User: How does a binder hold on to a sheet where exposed hydrophobic side chains and a strand's backbone lie among charged residues? My target is a DUF3303 domain-containing protein from unclassified Caldilineaceae, and the binder is a 94-residue minibinder.

Target: MMLYKLIITFDARDGEAGAGQRFFAQNIAPLVQGHGRVYVGEIWWTMWGEIPQFLGGIIAEGSADALRELVRTDRWQKLWEEFKSLVDNLSLRLVQEEV

Starting binder: SKSAAMTVIKEDGTTLTIEVELVEIGGEPRITILMIDAEGKEALMLGPPIEDPKKALVLLKMVLKQIVEWMKIKDPKVEEKIDNVIEKIRKLLQ

Predicted complex (target, then binder):
């Protein structure tokens, strides 16, 4: 079985620690939960070092179709633009792993 | 101790040590990943509380593969080394 993941990474801005994490929890996660056939993966937090501060993901099993459908929605696109305004180096990547 | 480590080769030929450790914080098991390069520079990541060990191991493998990209690891045995670390952590979670 193939596992597909949209990897989300970003860095917090000075003086705005936690804004990105709260935005993800309050806006992105509910949209994911409501979309169907996708779910929020585990969130990793960087304590120190020169790597992205936040690593999270959205997971689909068996096919990437639901992930592609999700990111093409108007709601996702509006939220993603707002997300960019709150954090630095926001990135979205699709990866896969056979399990 | 409850850890597993690997040493990998970066594109520039230098080494990177990656130590995956099972820790307990506030009574909840979590995984940390410590990376130390040849110059002694460190990076440390903290994962979420482990609720489903089998799922956590699959997602750990995906994070380690992301680190391969971030740290520019070019090691012909990296897949084998990752699998060995995953198996050691799996045994510690039993």
């Amino acid at each position: 079985m193939m596992l597909y993941k949209l990897i989300i990474t970003f860095d917090a801005r000075d003086g705005e620690a936690g804004a990105g994490q709260r935005f993800f929890a309050q806006n992105i996660a509910p949209l994911v939960q409501g979309h169907g056939r996708v779910y929020v993966g585990e969130i990793w937090w960087t304590m120190w070092g020169e790597i992205p501060q936040f690593l999270g993901g959205i997971i689909a099993e068996g096919s990437a179709d639901a992930l592609r459908e999700l990111v093409r929605t108007d709601r996702w696109q509006k939220l993603w633009e707002e997300f960019k305004s709150l954090v630095d180096n926001l990135s979205l990547r699709l990866v896969q792993e056979e399990v | 101790s409850k850890s597993a480590a690997m040493t990998v080769i970066k594109e520039d030929g230098t080494t990177l040590t990656i130590e995956v450790e099972l820790v307990e914080i506030g009574g909840e098991p979590r995984i940390t990943i410590l990376m130390i390069d040849a110059e002694g520079k460190e990076a440390l990541m903290l994962g979420p509380p482990i609720e489903d060990p089998k799922k956590a191991l699959v997602l750990l493998k995906m994070v380690l593969k992301q680190i391969v990209e971030w740290m520019k690891i070019k090691d012909p045995k990296v897949e084998e080394k990752i699998d060995n670390v995953i198996e050691k952590i799996r045994k510690l979670l039993q």

Reply: It has to cover the greasy surface while giving any polar groups it buries a partner. All structures and binding outcomes here are computed predictions, not measurements.

At the start, binder strand 4 pairs with the target backbone, L44 with M47 and W48, and L46 with W45. Binder I31, I33, M45, P48, L60 and V63 surround target W44. From binder helix 1, W70 covers target I51, P52 and L55, while K61 and K65 form salt bridges with target E97, and E69 with target R93.

User: Is the L46R+G47H variant a weaker or stronger partner for the target?

Reply: Weaker, the prediction suggests. On strand 4, L46 hydrogen-bonds to the backbone of target W45 and rests against M47, and arginine loses both contacts. In the adjoining loop, histidine lies against target E42 and W44, where glycine made little contact. The lost strand pairing may outweigh that gain, but this step doesn't separate the mutations.

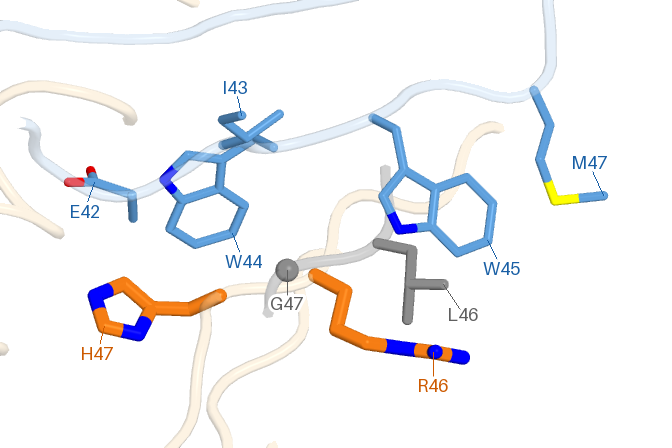
L46R+G47H beside target E42, W44, W45 and M47, with old side chains gray, new ones orange and target residues blue. Dashes in these pictures mark polar contacts in a single prediction; a bond that most other predictions lack is treated as absent in the text.

User: Should I expect L59K to boost binding?

Reply: No, expect a steep decline. This helix 1 leucine sits against target E42 and I59, and with lysine there is no reliable model of the complex. Although the glutamate looks like a natural partner, target K5 is also nearby and may repel the added positive charge.

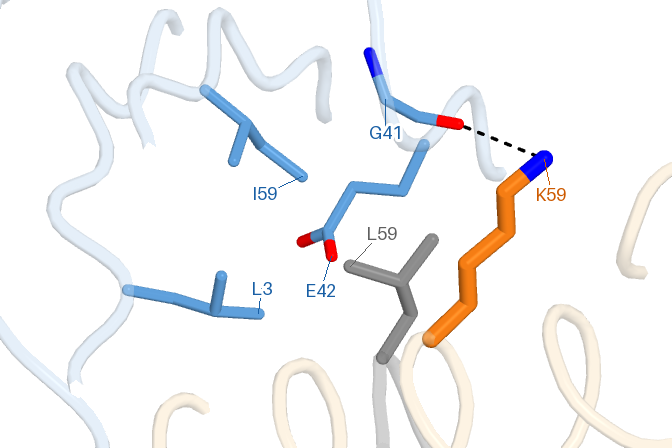
L59K with target L3, G41, E42 and I59.

User: If we introduce M45N+K55N, should we expect the binder to improve?

Reply: No, expect much weaker binding. M45 on strand 4 touches target W44 and I51, whereas K55 on helix 1 only grazes target Y39. The variant cannot be placed with confidence. Putting a short polar amide between hydrophobic residues seems the likelier cause, though neither mutation is tested alone.

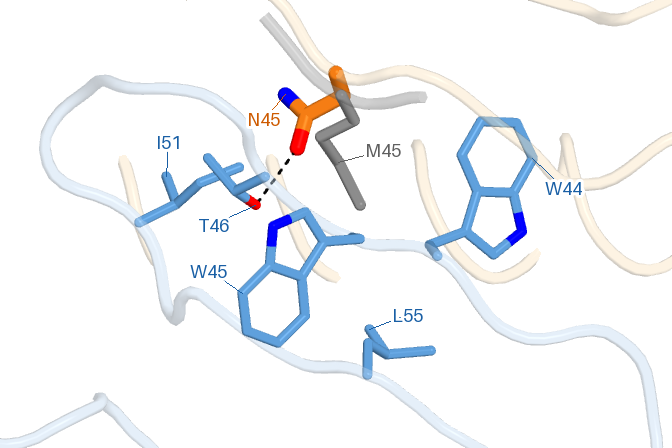
M45N with target W44, I51 and L55.

User: Does the A43Y variant bind more tightly than the incumbent, our best design so far?

Reply: No, it is predicted to bind about as tightly. Alanine on strand 4 meets target I51, and tyrosine extends that contact to G49 and E50 in the same target loop. Touching more of the loop brings no evident benefit, so the starting design remains the incumbent.

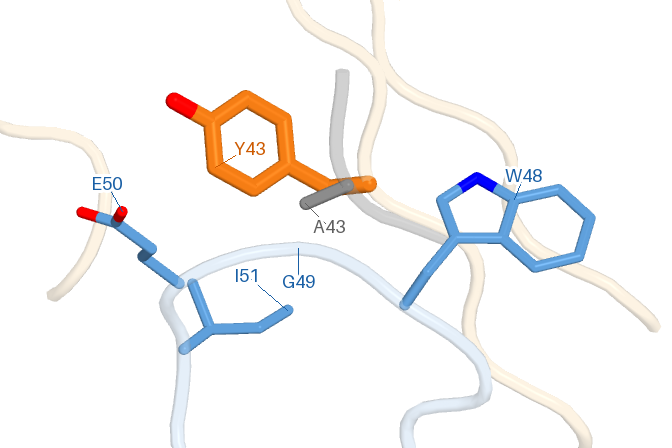
A43Y with target G49, E50 and I51.

User: True or false: E42L would boost the binder's affinity.

Reply: False; predicted affinity stays about level. On binder strand 4, either side chain only skims target W48 and G49, with leucine also brushing E50. Binder L34 and K41 gain contact with target W48, but K41 loses its salt bridge to target E50. These shifts may cancel, and the mutation isn't kept.

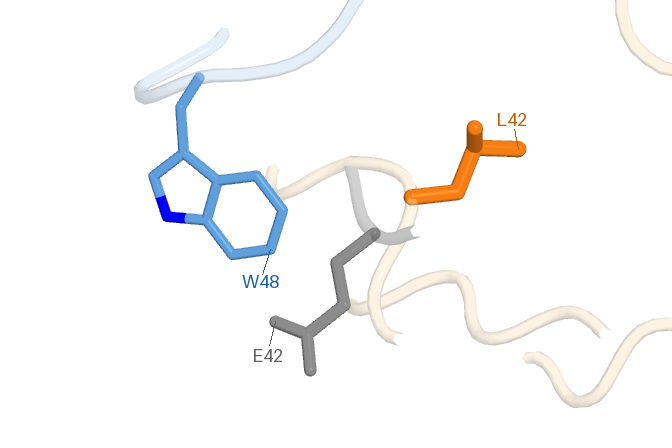
Binder E42L beside target W48.

User: Is I31L+G47I a weaker or stronger partner?

Reply: Far weaker, it appears from the modelling. I31 on strand 3 leans on target W44, and the loop residue G47 lightly touches target I43 and W44. No trustworthy bound arrangement emerges for the variant. A branched residue might strain the loop, or leucine might fit the tryptophan less well.

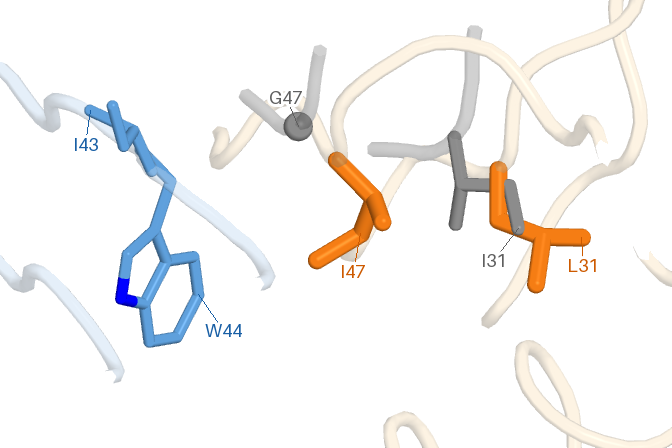
I31L+G47I near target I43 and W44.

User: Should I expect A43S+V58A to boost binding?

Reply: Yes, a boost is predicted, and this becomes the incumbent. Serine on strand 4 keeps the contact with target I51, and alanine on helix 1 keeps the one with target V99. Meanwhile binder K55, L59 and M62 all gain contact with target L3. Perhaps the smaller residue at 58 lets the helix settle closer, but the credit belongs to the pair.

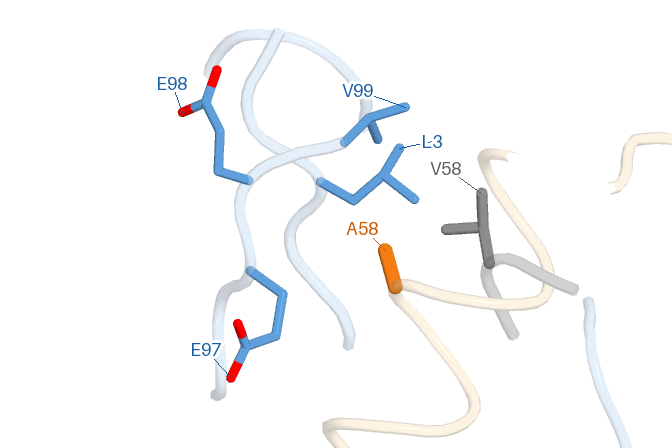
V58A with target L3, E97 and V99.

User: If we add S43E+L46N, should we expect an improvement?

Reply: No, expect a large decline. In the incumbent, these strand 4 residues meet target I51 and M47, respectively, and L46 pairs with target W45. The variant has no dependable pose to inspect. Glutamate may be repelled by target E50, and asparagine would cover a methionine poorly, so either could contribute.

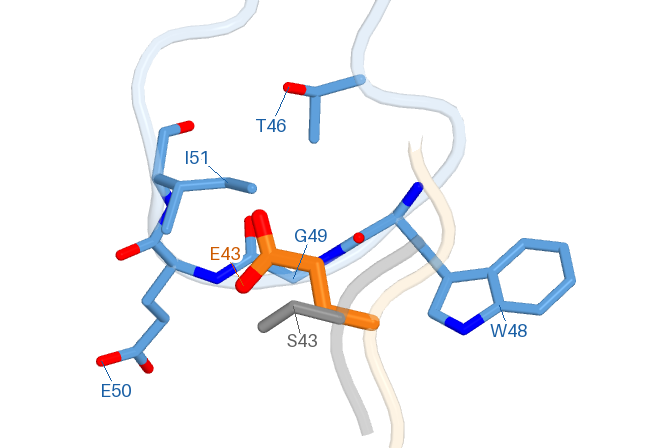
S43E, laid onto the earlier design's pose, with target W48, E50 and I51.

User: Does the P48F variant bind more tightly than the incumbent?

Reply: No, far less tightly in the prediction. The loop proline nestles against target E42 and W44, and with phenylalanine the binder's placement becomes uncertain. Proline is compact and restricts the backbone, so a large aromatic ring could both crowd the site and loosen the loop.

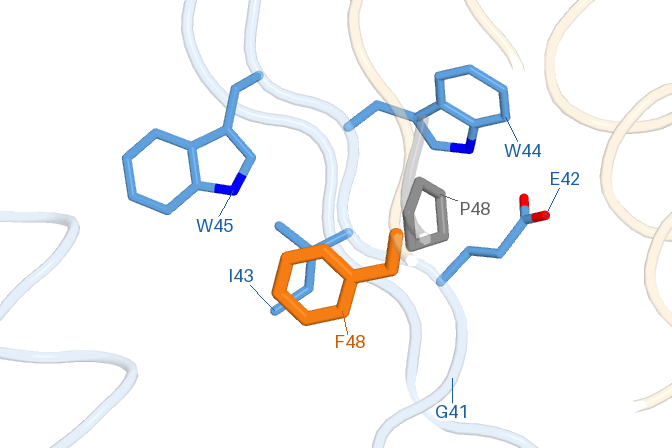
P48F with target E42, I43 and W44.

User: True or false: M62F would raise affinity.

Reply: False; computed affinity falls sharply. From helix 1, phenylalanine reaches the same target residues as methionine: L3, K5, V95, Q96 and E97. However, binder K55 and L59 lose contact with target L3, and L60 with target W44. The rigid ring plausibly props the helix away where a flexible chain can adapt.

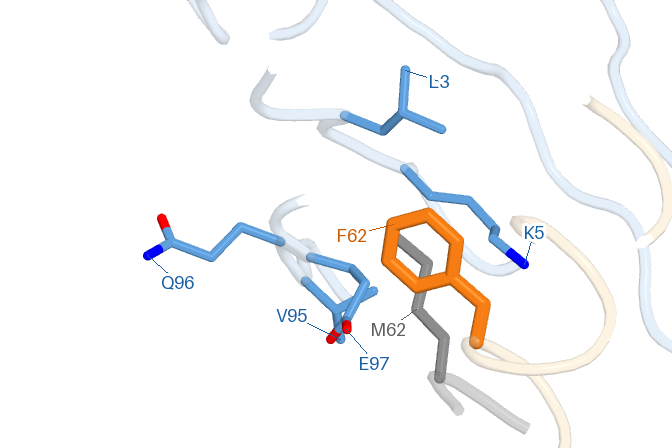
M62F among target L3, K5, V95, Q96 and E97.

User: Is the M71Y variant a weaker or stronger partner?

Reply: Stronger, by the prediction, and it becomes the incumbent. Methionine on helix 1 scarcely reaches target I51, while tyrosine sits against it. Binder M35 also closes on I51, and S43 gains a hydrogen bond to the backbone of target E50. Enclosing the isoleucine apparently outweighs the contact lost between binder W70 and target T9.

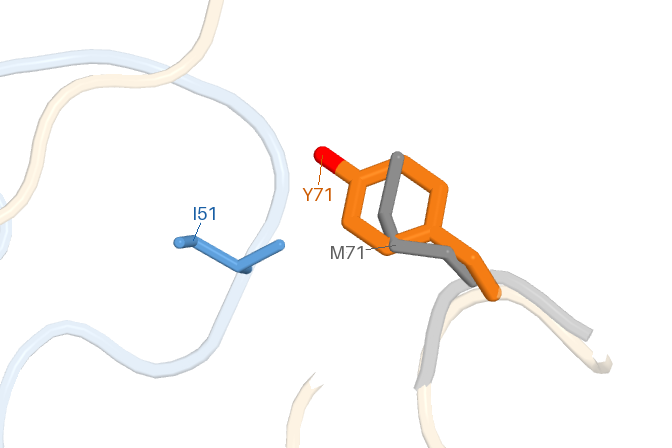
M71Y beside target I51.

User: Should I expect A58Y to strengthen binding?

Reply: No, expect a large drop. Tyrosine on helix 1 keeps alanine's contact with target V99 and adds L3. Elsewhere, binder M45 parts from target L55, and P48 from target E42 and W44. Bulk here seems to shift the binder, buying a local contact at the expense of more central ones.

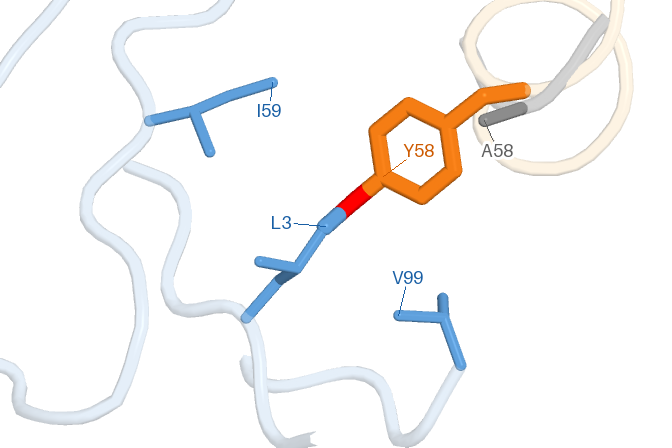
A58Y with target L3, I59 and V99, the old binder laid onto the new pose.

User: If we introduce E42K, should the binder improve?

Reply: No, a decline is expected. Lysine at this strand 4 position makes the same glancing contact with target W48 and G49 as glutamate does. The contacts don't explain the loss.

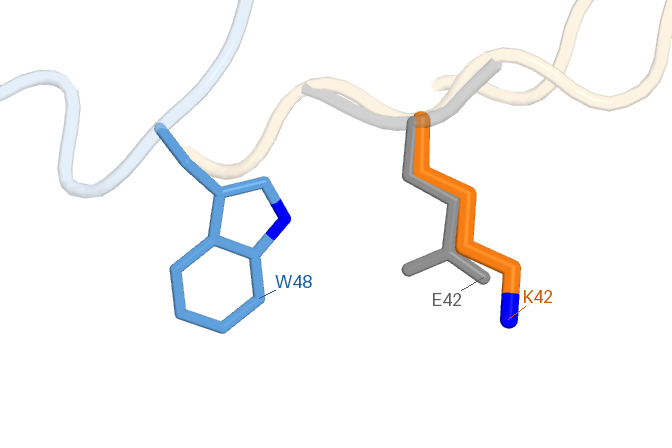
Binder E42K beside target W48.

User: Does L44I+E69R bind more tightly than the incumbent?

Reply: No, less tightly, as modelled. Isoleucine on strand 4 preserves leucine's backbone hydrogen bonds and packing with target M47 and W48. On helix 1, E69R replaces the salt bridge to target R93 with neighbouring positive charges. That repulsion is the more obvious suspect, although a cost from L44I can't be excluded.

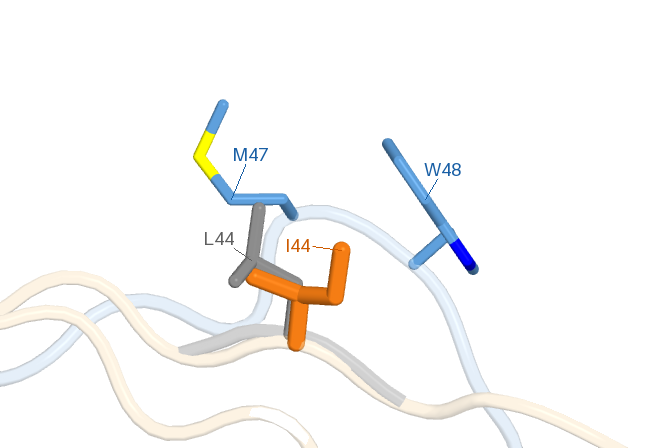
L44I with target M47 and W48.

User: True or false: L59Q would boost affinity.

Reply: True, predicted affinity rises greatly, making this the incumbent. Glutamine on helix 1 still lies against target E42 and I59, gives up leucine's contact with L3, and hydrogen-bonds to target K5 and the E42 backbone. Binder K55 moves from target L3 to V99, and Q66 gains target I7. A neutral amide can both donate and accept hydrogen bonds, which may be why it suits this spot when the positively charged, donor-only lysine doesn't.

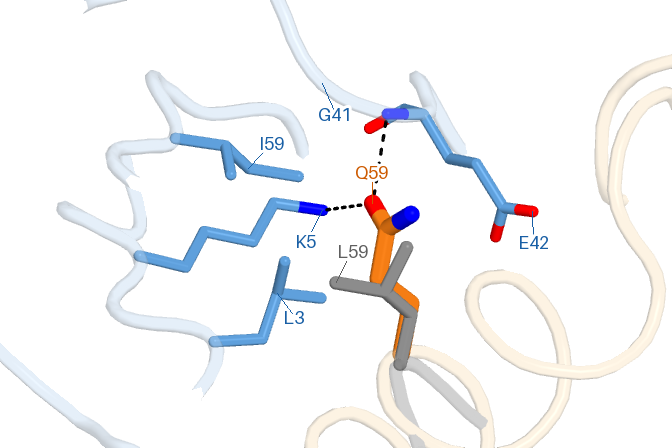
L59Q with target L3, K5, E42 and I59.

User: Is the E42Y variant a weaker or stronger partner?

Reply: Much weaker, according to the prediction. The strand 4 glutamate hardly touches target W48 and G49, yet tyrosine leaves the binding mode unresolved. Such slight contacts don't reveal why leucine is tolerated here while lysine and tyrosine are not.

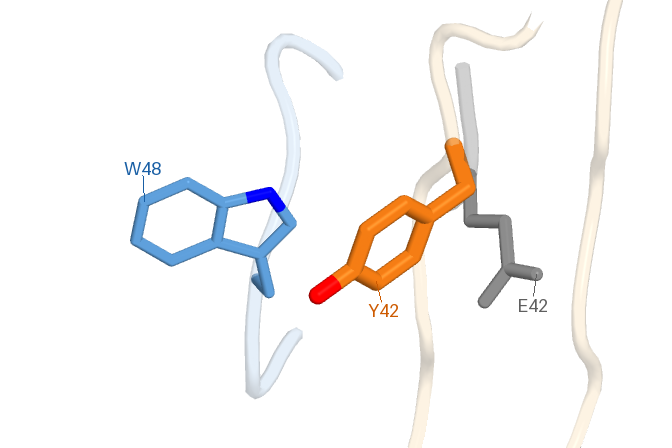
Binder E42Y beside target W48.

User: Should I expect L46M to boost binding?

Reply: No, expect no real change, so the incumbent stays. Methionine retains the strand 4 backbone bond to target W45 and the contact with M47, though binder P48 slips off target W44. A hydrophobic chain may be what matters here, since arginine and asparagine both appear in poorer variants, albeit alongside other mutations.

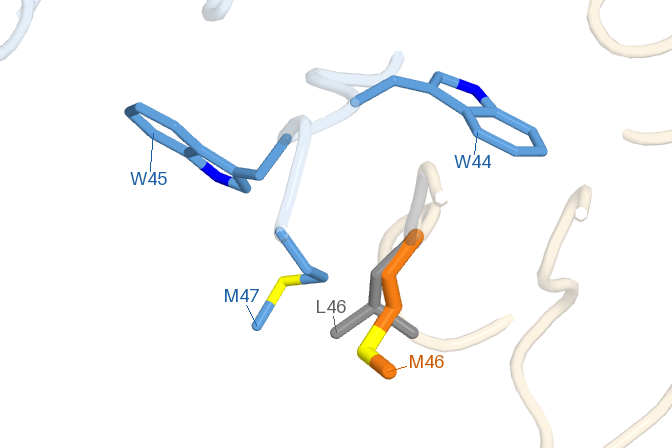
L46M with target W44, W45 and M47.

User: Which design comes out best overall?

Reply: The one carrying A43S+V58A+L59Q+M71Y. It is predicted to bind far better than the start, and its interface is modelled with confidence.

Final binder: SKSAAMTVIKEDGTTLTIEVELVEIGGEPRITILMIDAEGKESLMLGPPIEDPKKALAQLKMVLKQIVEWYKIKDPKVEEKIDNVIEKIRKLLQ

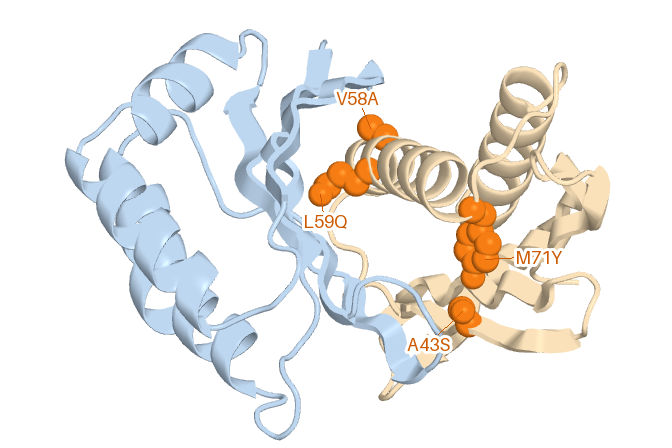
The final complex, with the target pale blue, the binder pale orange and the side chains of A43S+V58A+L59Q+M71Y as orange spheres.

User: What does this target want from a binder?

Reply: The predictions favor a paired strand surrounded by hydrophobic packing. Binder L44 and leucine or methionine at 46 bond to the backbone of target W45, M47 and W48. Binder I31, I33, M45, P48, L60 and V63 enclose target W44, while M35, M45, W70 and a tyrosine at 71 cover target I51.

They also favor matched polar groups, above all glutamine at binder 59, between target K5 and the E42 backbone. Salt bridges join binder K41 to target E50, K55 to E61, K61 and K65 to E97, and E69 to R93. Serine at binder 43 and alanine at 58 are supported as a pair, and flexible methionine suits 62.

On the binder, they argue against aromatic bulk at 42, 48, 58 and 62, and against lysine at 42 or 59. Less certainly, because the evidence comes from paired mutations, they disfavor polar residues at 45 and 46, replacing G47, glutamate at 43 and arginine at 69.